# Mutating an antibody against a HicB-like antitoxin

The target is a HicB-like antitoxin domain-containing protein from Pseudoramibacter alactolyticus. The binding site combines a helix, which offers both greasy and polar side chains, with neighboring strands from the two ends of the sequence.

Target sequence: MSRQYSYPAVFDIHPTFFTITFPDLPIEPIRFAAEEIAESFDHAATVLGNYISESLIFGTPLPEPTPLTDLPLTSAQKGVMITISEVL

The binder is an antibody Fv, starting as: VH: EVQLVESGGGLVQPGGSLRLSCVASGLTSSLALTSWVRQAPGKGLEWVSAILNRGGRTYYSDSVKGRFTISRDSSMNTLYLQMDSLRVEDTAVYFCARLVLRDSDDPRRVVAAIVYWGQGTLVTVSS VL: QSVVTQPPSVSAAPGQKVTISCSGGSFNLGNLRISWYQQLPGTAPKLLIYDNSKRPSGIPDRFSGSKSGTSATLDITGLQTGDEADYYCGTRDFKSKSEVFGGGTKLTVL

The predicted pose of the binder on its target:
Amino acid sequence: MSRQYSYPAVFDIHPTFFTITFPDLPIEPIRFAAEEIAESFDHAATVLGNYISESLIFGTPLPEPTPLTDLPLTSAQKGVMITISEVL
Amino acid sequence: EVQLVESGGGLVQPGGSLRLSCVASGLTSSLALTSWVRQAPGKGLEWVSAILNRGGRTYYSDSVKGRFTISRDSSMNTLYLQMDSLRVEDTAVYFCARLVLRDSDDPRRVVAAIVYWGQGTLVTVSS
Amino acid sequence: QSVVTQPPSVSAAPGQKVTISCSGGSFNLGNLRISWYQQLPGTAPKLLIYDNSKRPSGIPDRFSGSKSGTSATLDITGLQTGDEADYYCGTRDFKSKSEVFGGGTKLTVL
């Protein structure tokens, strides 16, 4: 049996770099060079998975994820749902 | 069946060092956290240190922070505790423990519990 | 020393019932999930109860746990001489990122 956890990530796009943030979670922004877009998705999933695992272990409350449609995105921002699984 | 076997305990003088090992064997299990828990003679259980399975973040009790270092090998079958600057108060049986995630009676929650314990290794710090 | 308090000892005759309490005092256990561990003399601890009241496979139903407000209890019925052990409640503190144990309760079966 596994449980899935999904949270929106916001990609904030600049000419030579971009950052990824999780608006619902206290995760530090992650910075990437513009050409690293393919690697960034796996890294964001890894960072989310680590945070969720720590929260479950120590009992940190996890907030309801914000739907993508509710994010106040600028024209330079893209929202993506990141999903991770925990095996029980 | 998972089994945890600690080793590396012994007699050491204050200020000395020891390295403890914990080797896991048996069936693969769902694993969230691996930790060291100690018990001084005639006393209760005291958490010492832990390492998160996902991502390898480490945690230390205030009593050992800066003196002890938890680590593991890349296979995650062996857990280590490097103990430096040992004090008489560190005298205890040291247990290796593994914590797994379980379903809760609240369907919105997951809980963690220490399911696997080793038999312990004795560390004596005495002059 | 421990922020989680247990009575230091309890005793009862074979066949009787005992209740062991676990409370946080000034720390609120309200939303925390409590585990109970049995430590037979000279052995490692063993999980008896997790998530306040759940028994792992192999733990008889004469061991039961409950939680009310800021206090948790372990009930042991039909006491046997083999139940003579130390019993610990345990939880995790998400603020300090630590595992926390009660001070332990020695059960004597007389």

Numbering is sequential along each chain. Antibody residues are labeled heavy or light, and all others belong to the target. The structures and binding effects here may be believable, but they are computed, not measured.

Initially, both antibody chains gather around the helix's Glu54, Ile57 and Phe58, while heavy CDR3 reaches across to Arg3 and Leu88. Each trial mutates the working design, the best so far, and is compared with it.

## Trial 1: light F94I

The light F94I variant looks like neither a better nor a worse predicted binder than the starting design. In CDR3, light Phe94 lies along Phe58 through Pro61 and makes a backbone hydrogen bond with Phe58. Isoleucine keeps only the Gly59 contact, while light Lys97 gains a salt bridge to Glu54. The ring seems dispensable, but the mutation is not kept.

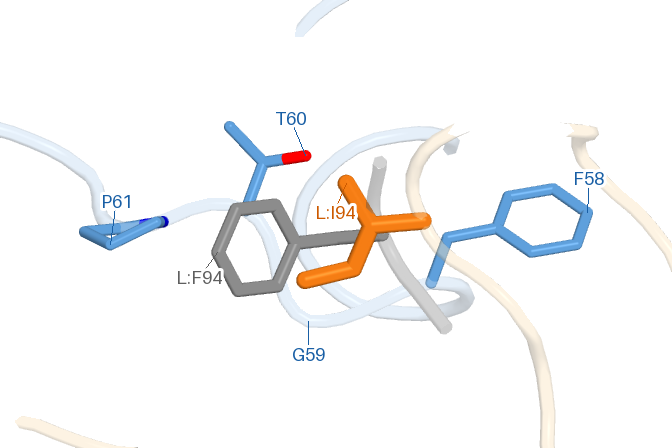
Light F94I near target Phe58 through Pro61, with the old side chain gray, the new one orange and the target blue. Here and below, any dashes link polar atoms that lie close in one sampled model; the description keeps to bonds found in a majority of the models.

## Trial 2: heavy S30Y/L31I

Predicted affinity increases following heavy S30Y/L31I. Heavy Ser30, in CDR1, only grazes Val87 and Leu88, whereas the larger tyrosine rests against Val87. Heavy position 31 has no stable contact before or after. Covering a hydrophobic strand residue may help, though neither mutation is tested alone. Both enter the working design.

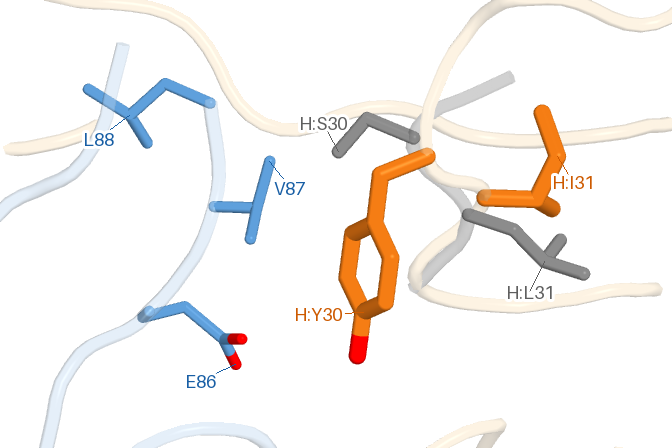
Heavy S30Y/L31I beside target Glu86, Val87 and Leu88.

## Trial 3: heavy Y30G and light R92W

In this binder, heavy Y30G with light R92W reduces predicted binding. Glycine has no side chain to cover Val87. In light CDR3, tryptophan still meets Phe58 but gives up the packing on Ile57 and the hydrogen bond to its backbone that light Arg92 provides. Either loss could matter, and both mutations are dropped.

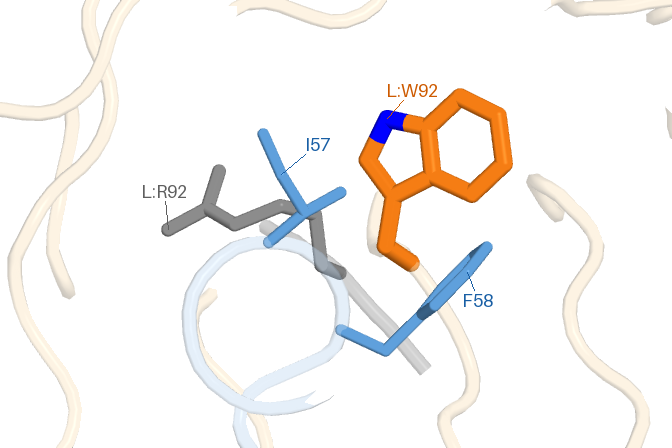
Light R92W beside target Ile57 and Phe58.

## Trial 4: heavy L99Y/V110T and light F94L/S98D

After heavy L99Y/V110T and light F94L/S98D, the binder is expected to bind more loosely. In CDR3, heavy Thr110 trades valine's packing on Arg3, Leu56 and Leu88 for a hydrogen bond to the Leu56 backbone. Heavy Tyr99 only brushes Ile57, which leucine packs against. Light Leu94 barely reaches Phe58, and light Asp98 loses serine's faint contact there. The pose also shifts, so lost hydrophobic packing is only a plausible cause.

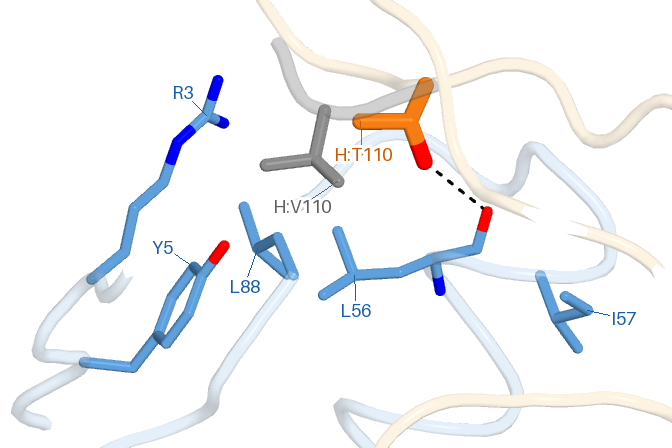
Heavy V110T among target Arg3, Tyr5, Leu56, Ile57 and Leu88.

## Trial 5: light R92K/D93E

The light R92K/D93E variant looks like a far worse binder in the prediction. Both mutations conserve charge, and light position 93 remains marginal. Light Lys92 still packs on Ile57 and Phe58 but lacks arginine's hydrogen bond to the Ile57 backbone. Heavy CDR3 also loses some of its hold on Arg3. Positive charge alone seems insufficient here.

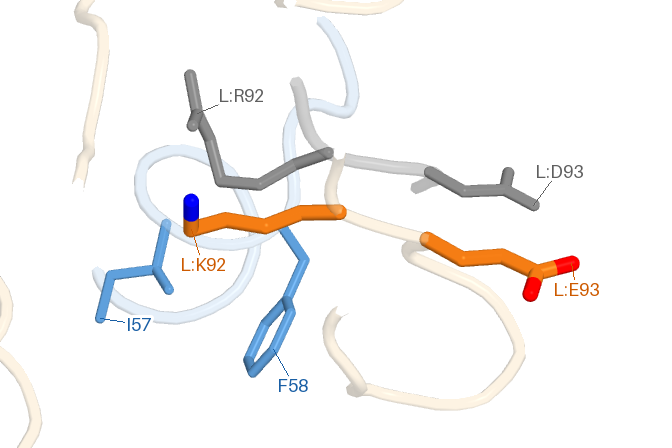
Light R92K/D93E next to target Ile57 and Phe58.

## Trial 6: heavy L33I/Y59N

Predicted affinity falls sharply following heavy L33I/Y59N. Heavy Leu33, in CDR1, ordinarily leans on Ile57, while heavy Tyr59, in CDR2, hydrogen-bonds to Glu54 and packs on Glu54 and Phe58. Asparagine is probably too short to do both jobs, but the variant cannot be placed reliably, so its contacts offer no explanation.

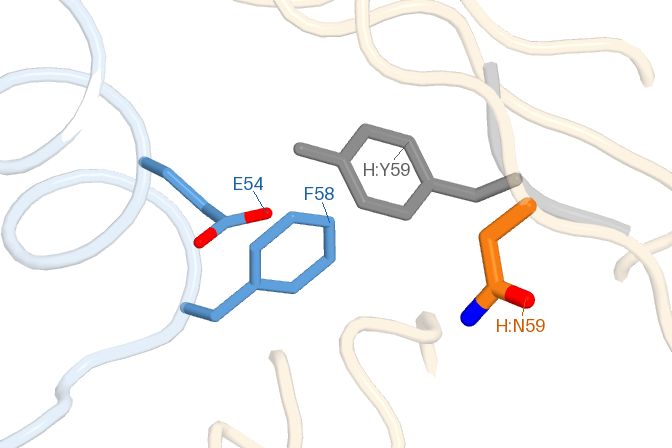
Heavy Y59N near target Glu54 and Phe58, with the variant laid onto the earlier design's pose.

## Trial 7: heavy L33R and light F94L

Heavy L33R with light F94L greatly reduces predicted binding. Heavy Arg33 still touches Ile57, but brings a charge to a hydrophobic spot. Light Leu94 keeps only the packing on Phe58, and heavy Tyr59 loses contact with that ring. Since light F94I is tolerated, the arginine is the likelier culprit, though it is not isolated.

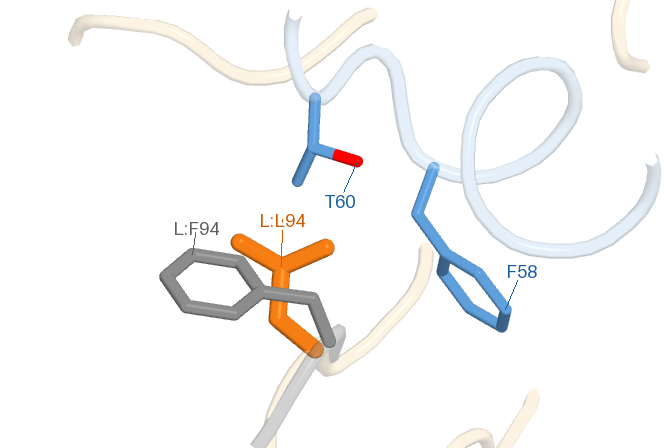
Light F94L near target Phe58 and Thr60, with the old binder laid onto the new pose.

## Trial 8: heavy V110L

After heavy V110L, the binder is predicted to bind more loosely. Leucine meets the same Arg3, Leu56 and Leu88 as valine, but heavy Pro107 loses its backbone hydrogen bond to Arg3 and heavy Leu101 leaves Glu86. The longer side chain may nudge the loop out of place.

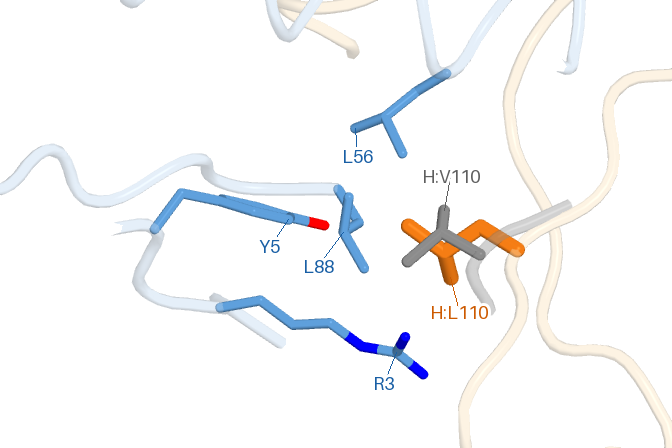
Heavy V110L among target Arg3, Tyr5, Leu56 and Leu88.

## Trial 9: heavy G55N/R109D

The heavy G55N/R109D variant is predicted to be a worse binder than the working design. In CDR2, heavy Asn55 turns a glancing contact with Asn50 into a hydrogen bond, and heavy Asp109 preserves the backbone bond to Arg3. However, heavy Leu99 and Leu101 both come off Ile57, which may outweigh the polar gain.

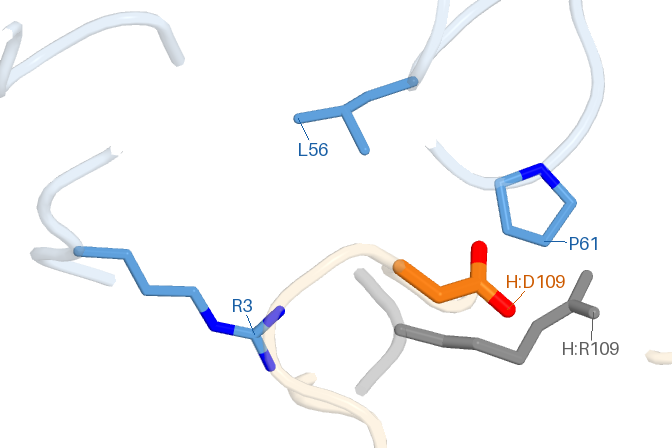
Heavy R109D with target Arg3, Leu56 and Pro61.

## Trial 10: light F94S

Computed affinity rises following light F94S. Serine gives up Gly59 and Pro61 but still touches Phe58 and Thr60. Unlike isoleucine or leucine in earlier trials, it retains the backbone hydrogen bond with Phe58. A small polar residue may let the loop sit comfortably without a bulky ring. It joins the working design.

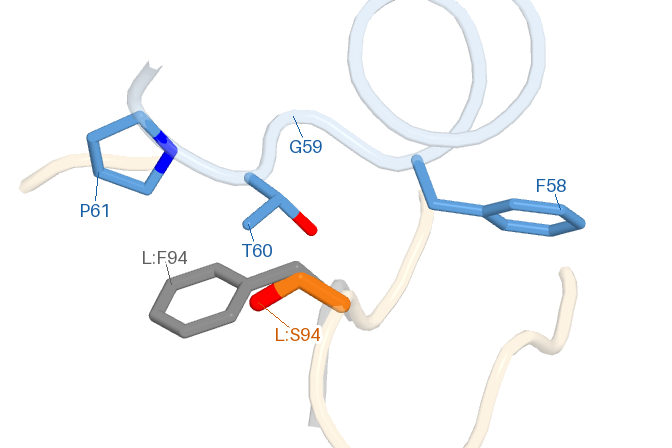
Light F94S alongside target Phe58 through Pro61.

## Trial 11: heavy Y30F/L52F/R54K/L99I

In this binder, heavy Y30F/L52F/R54K/L99I greatly reduces modeled binding. In CDR2, heavy Arg54 packs along the helix, hydrogen-bonds to the Ser85 backbone and forms a salt bridge with Glu86; lysine merely skims Glu86. Heavy Phe30 and Ile99 lose Val87 and Ile57, respectively. Heavy Phe52 covers more helix than leucine, apparently without making up for those losses.

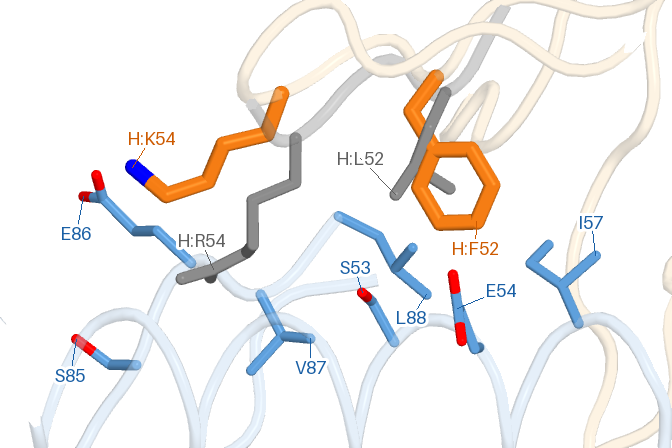
Heavy R54K/L52F near target Ser53, Glu54, Ile57 and Ser85 through Leu88, with the old binder laid onto the new pose.

## Trial 12: heavy R54T/L101N/R102V and light R92K

After heavy R54T/L101N/R102V and light R92K, binding is expected to be much looser. Heavy Thr54 hardly reaches the helix or Glu86. Polar heavy Asn101 keeps Leu88 but abandons leucine's contacts with Leu56, Ile57 and Glu86, and heavy Val102 loses a slight touch on Leu88. Light Lys92 again misses the Ile57 backbone. The pose shifts, and no single mutation can be blamed.

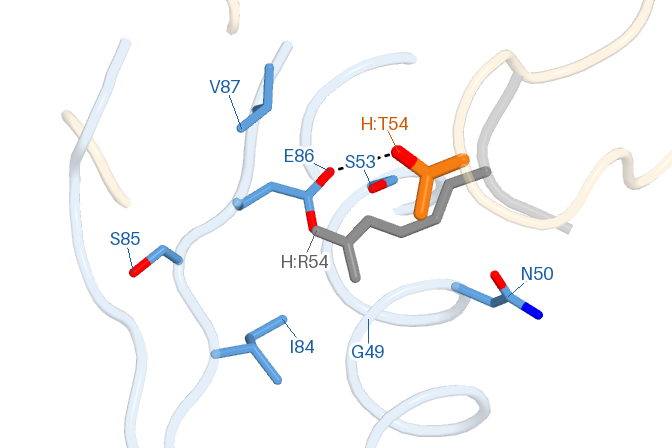
Heavy R54T near target Gly49, Asn50, Ser53 and Ile84 through Val87.

## Trial 13: heavy R57H

The heavy R57H variant looks like a much worse predicted binder. Heavy Arg57, in CDR2, forms a salt bridge with Glu54, while the shorter, mostly neutral histidine makes no lasting contact. Heavy Arg54 also loses its bridge to Glu86, although heavy Arg102 picks one up. This lone mutation suggests that pairing with Glu54 anchors the loop.

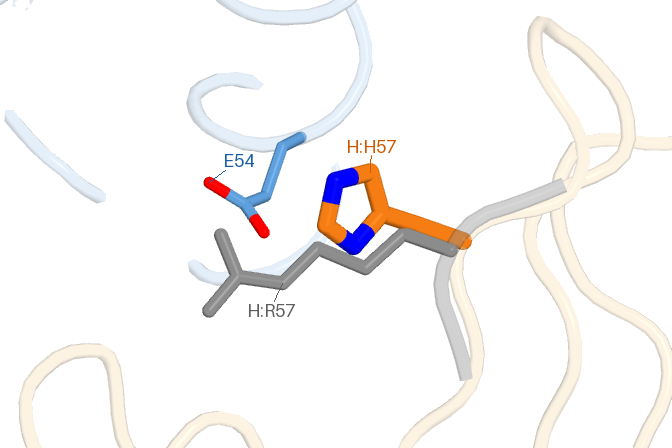
Heavy R57H opposite target Glu54.

## Trial 14: light K95I

Predicted affinity is maintained following light K95I. Neither residue at this CDR3 position steadily touches the target, which probably explains the indifference. The working design keeps lysine.

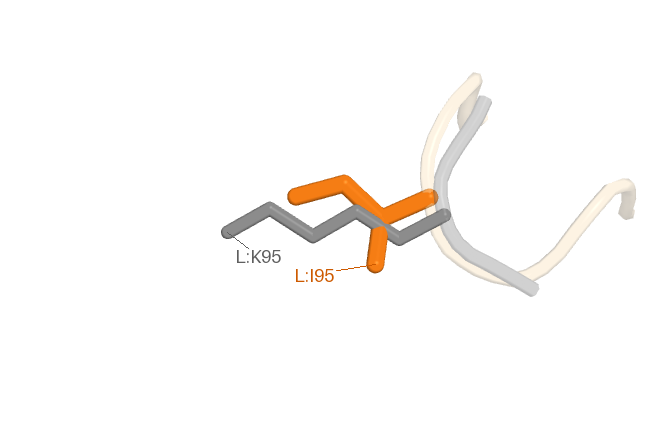
Light K95I, with no target residue close enough to draw.

## Trial 15: heavy R54I/D103E/A112S and light R92T

Heavy R54I/D103E/A112S with light R92T boosts predicted binding. Heavy Ile54 surrenders arginine's bonds to Ser85 and Glu86 and packs on Thr46, Gly49 and Asn50. The longer heavy Glu103 keeps the Arg3 salt bridge while reaching Met1 and Leu88.

Heavy Ser112 packs on Ile57 and hydrogen-bonds to its backbone, where alanine scarcely touches. Light Thr92 preserves its own bond to that backbone and its packing on Phe58. Meanwhile, heavy Tyr30 moves from Val87 to Ile84 and gains a backbone bond to Glu86. Small hydroxyl side chains may suit the helix end, but the credit cannot be divided. All four mutations are carried forward.

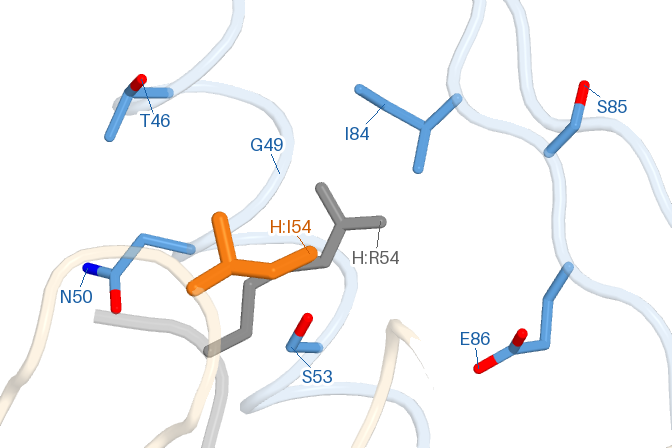
Heavy R54I near target Thr46, Gly49, Asn50, Ser53 and Ile84 through Glu86.

## Trial 16: heavy G55N and light T92M

After heavy G55N and light T92M, the binder is expected to bind more loosely. Heavy Asn55 only grazes Glu54, in place of glycine's faint contacts with Thr46 and Asn50. Light Met92 keeps Phe58 but has no hydroxyl to offer the Ile57 backbone. Heavy Tyr30 and Ile31 also lose their backbone bonds to Glu86. The lost hydrogen bonds may explain the decline, and neither mutation is kept.

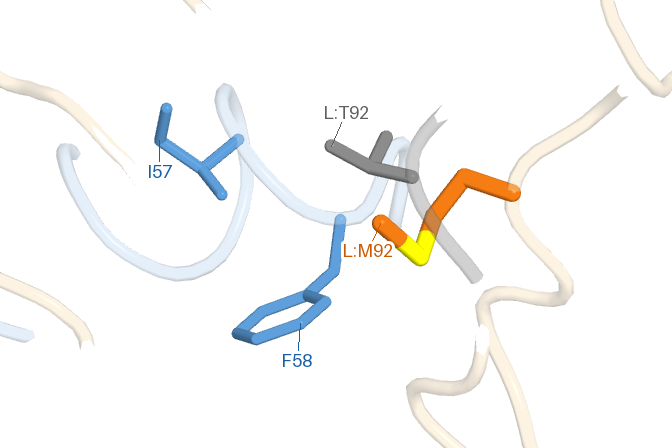
Light T92M beside target Ile57 and Phe58.

## The final design

The best design comes from trial 15 and carries heavy S30Y/L31I/R54I/D103E/A112S and light R92T/F94S. It is predicted to bind far better than the start, with a confidently modeled interface.

Final sequence: VH: EVQLVESGGGLVQPGGSLRLSCVASGLTSYIALTSWVRQAPGKGLEWVSAILNIGGRTYYSDSVKGRFTISRDSSMNTLYLQMDSLRVEDTAVYFCARLVLRESDDPRRVVSAIVYWGQGTLVTVSS VL: QSVVTQPPSVSAAPGQKVTISCSGGSFNLGNLRISWYQQLPGTAPKLLIYDNSKRPSGIPDRFSGSKSGTSATLDITGLQTGDEADYYCGTTDSKSKSEVFGGGTKLTVL

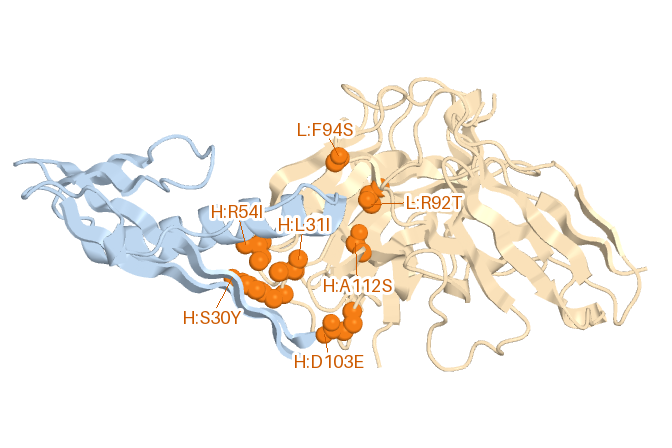
The final complex, with the target pale blue, the binder pale orange and side chains that differ from the start as orange spheres.

## What this target wants

The predictions favor a hydrophobic cover for Leu56, Ile57, Phe58 and Leu88, supplied by heavy Ile31, Leu33, Leu99, Leu101 and a compact Val110. They also favor hydrogen bonds to the Ile57 backbone, from light Thr92 and heavy Ser112, with a small serine nearby at light 94.

Around that core, Glu54 is best served by heavy Arg57 and Tyr59. Arg3 pairs with an acid at heavy 103 and the backbone of heavy Pro107 and Arg109. Heavy Tyr30 and Ile31 hold the strand at Ile84 and Glu86, and heavy position 54 can be hydrophobic, at least alongside its companion mutations.

The clearest things to avoid are histidine at heavy 57 and leucine at heavy 110. With less certainty, since they come in combinations, the predictions also disfavor polar or charged replacements in the hydrophobic cover, asparagine at heavy 55, and any light 92 residue that misses the Ile57 backbone.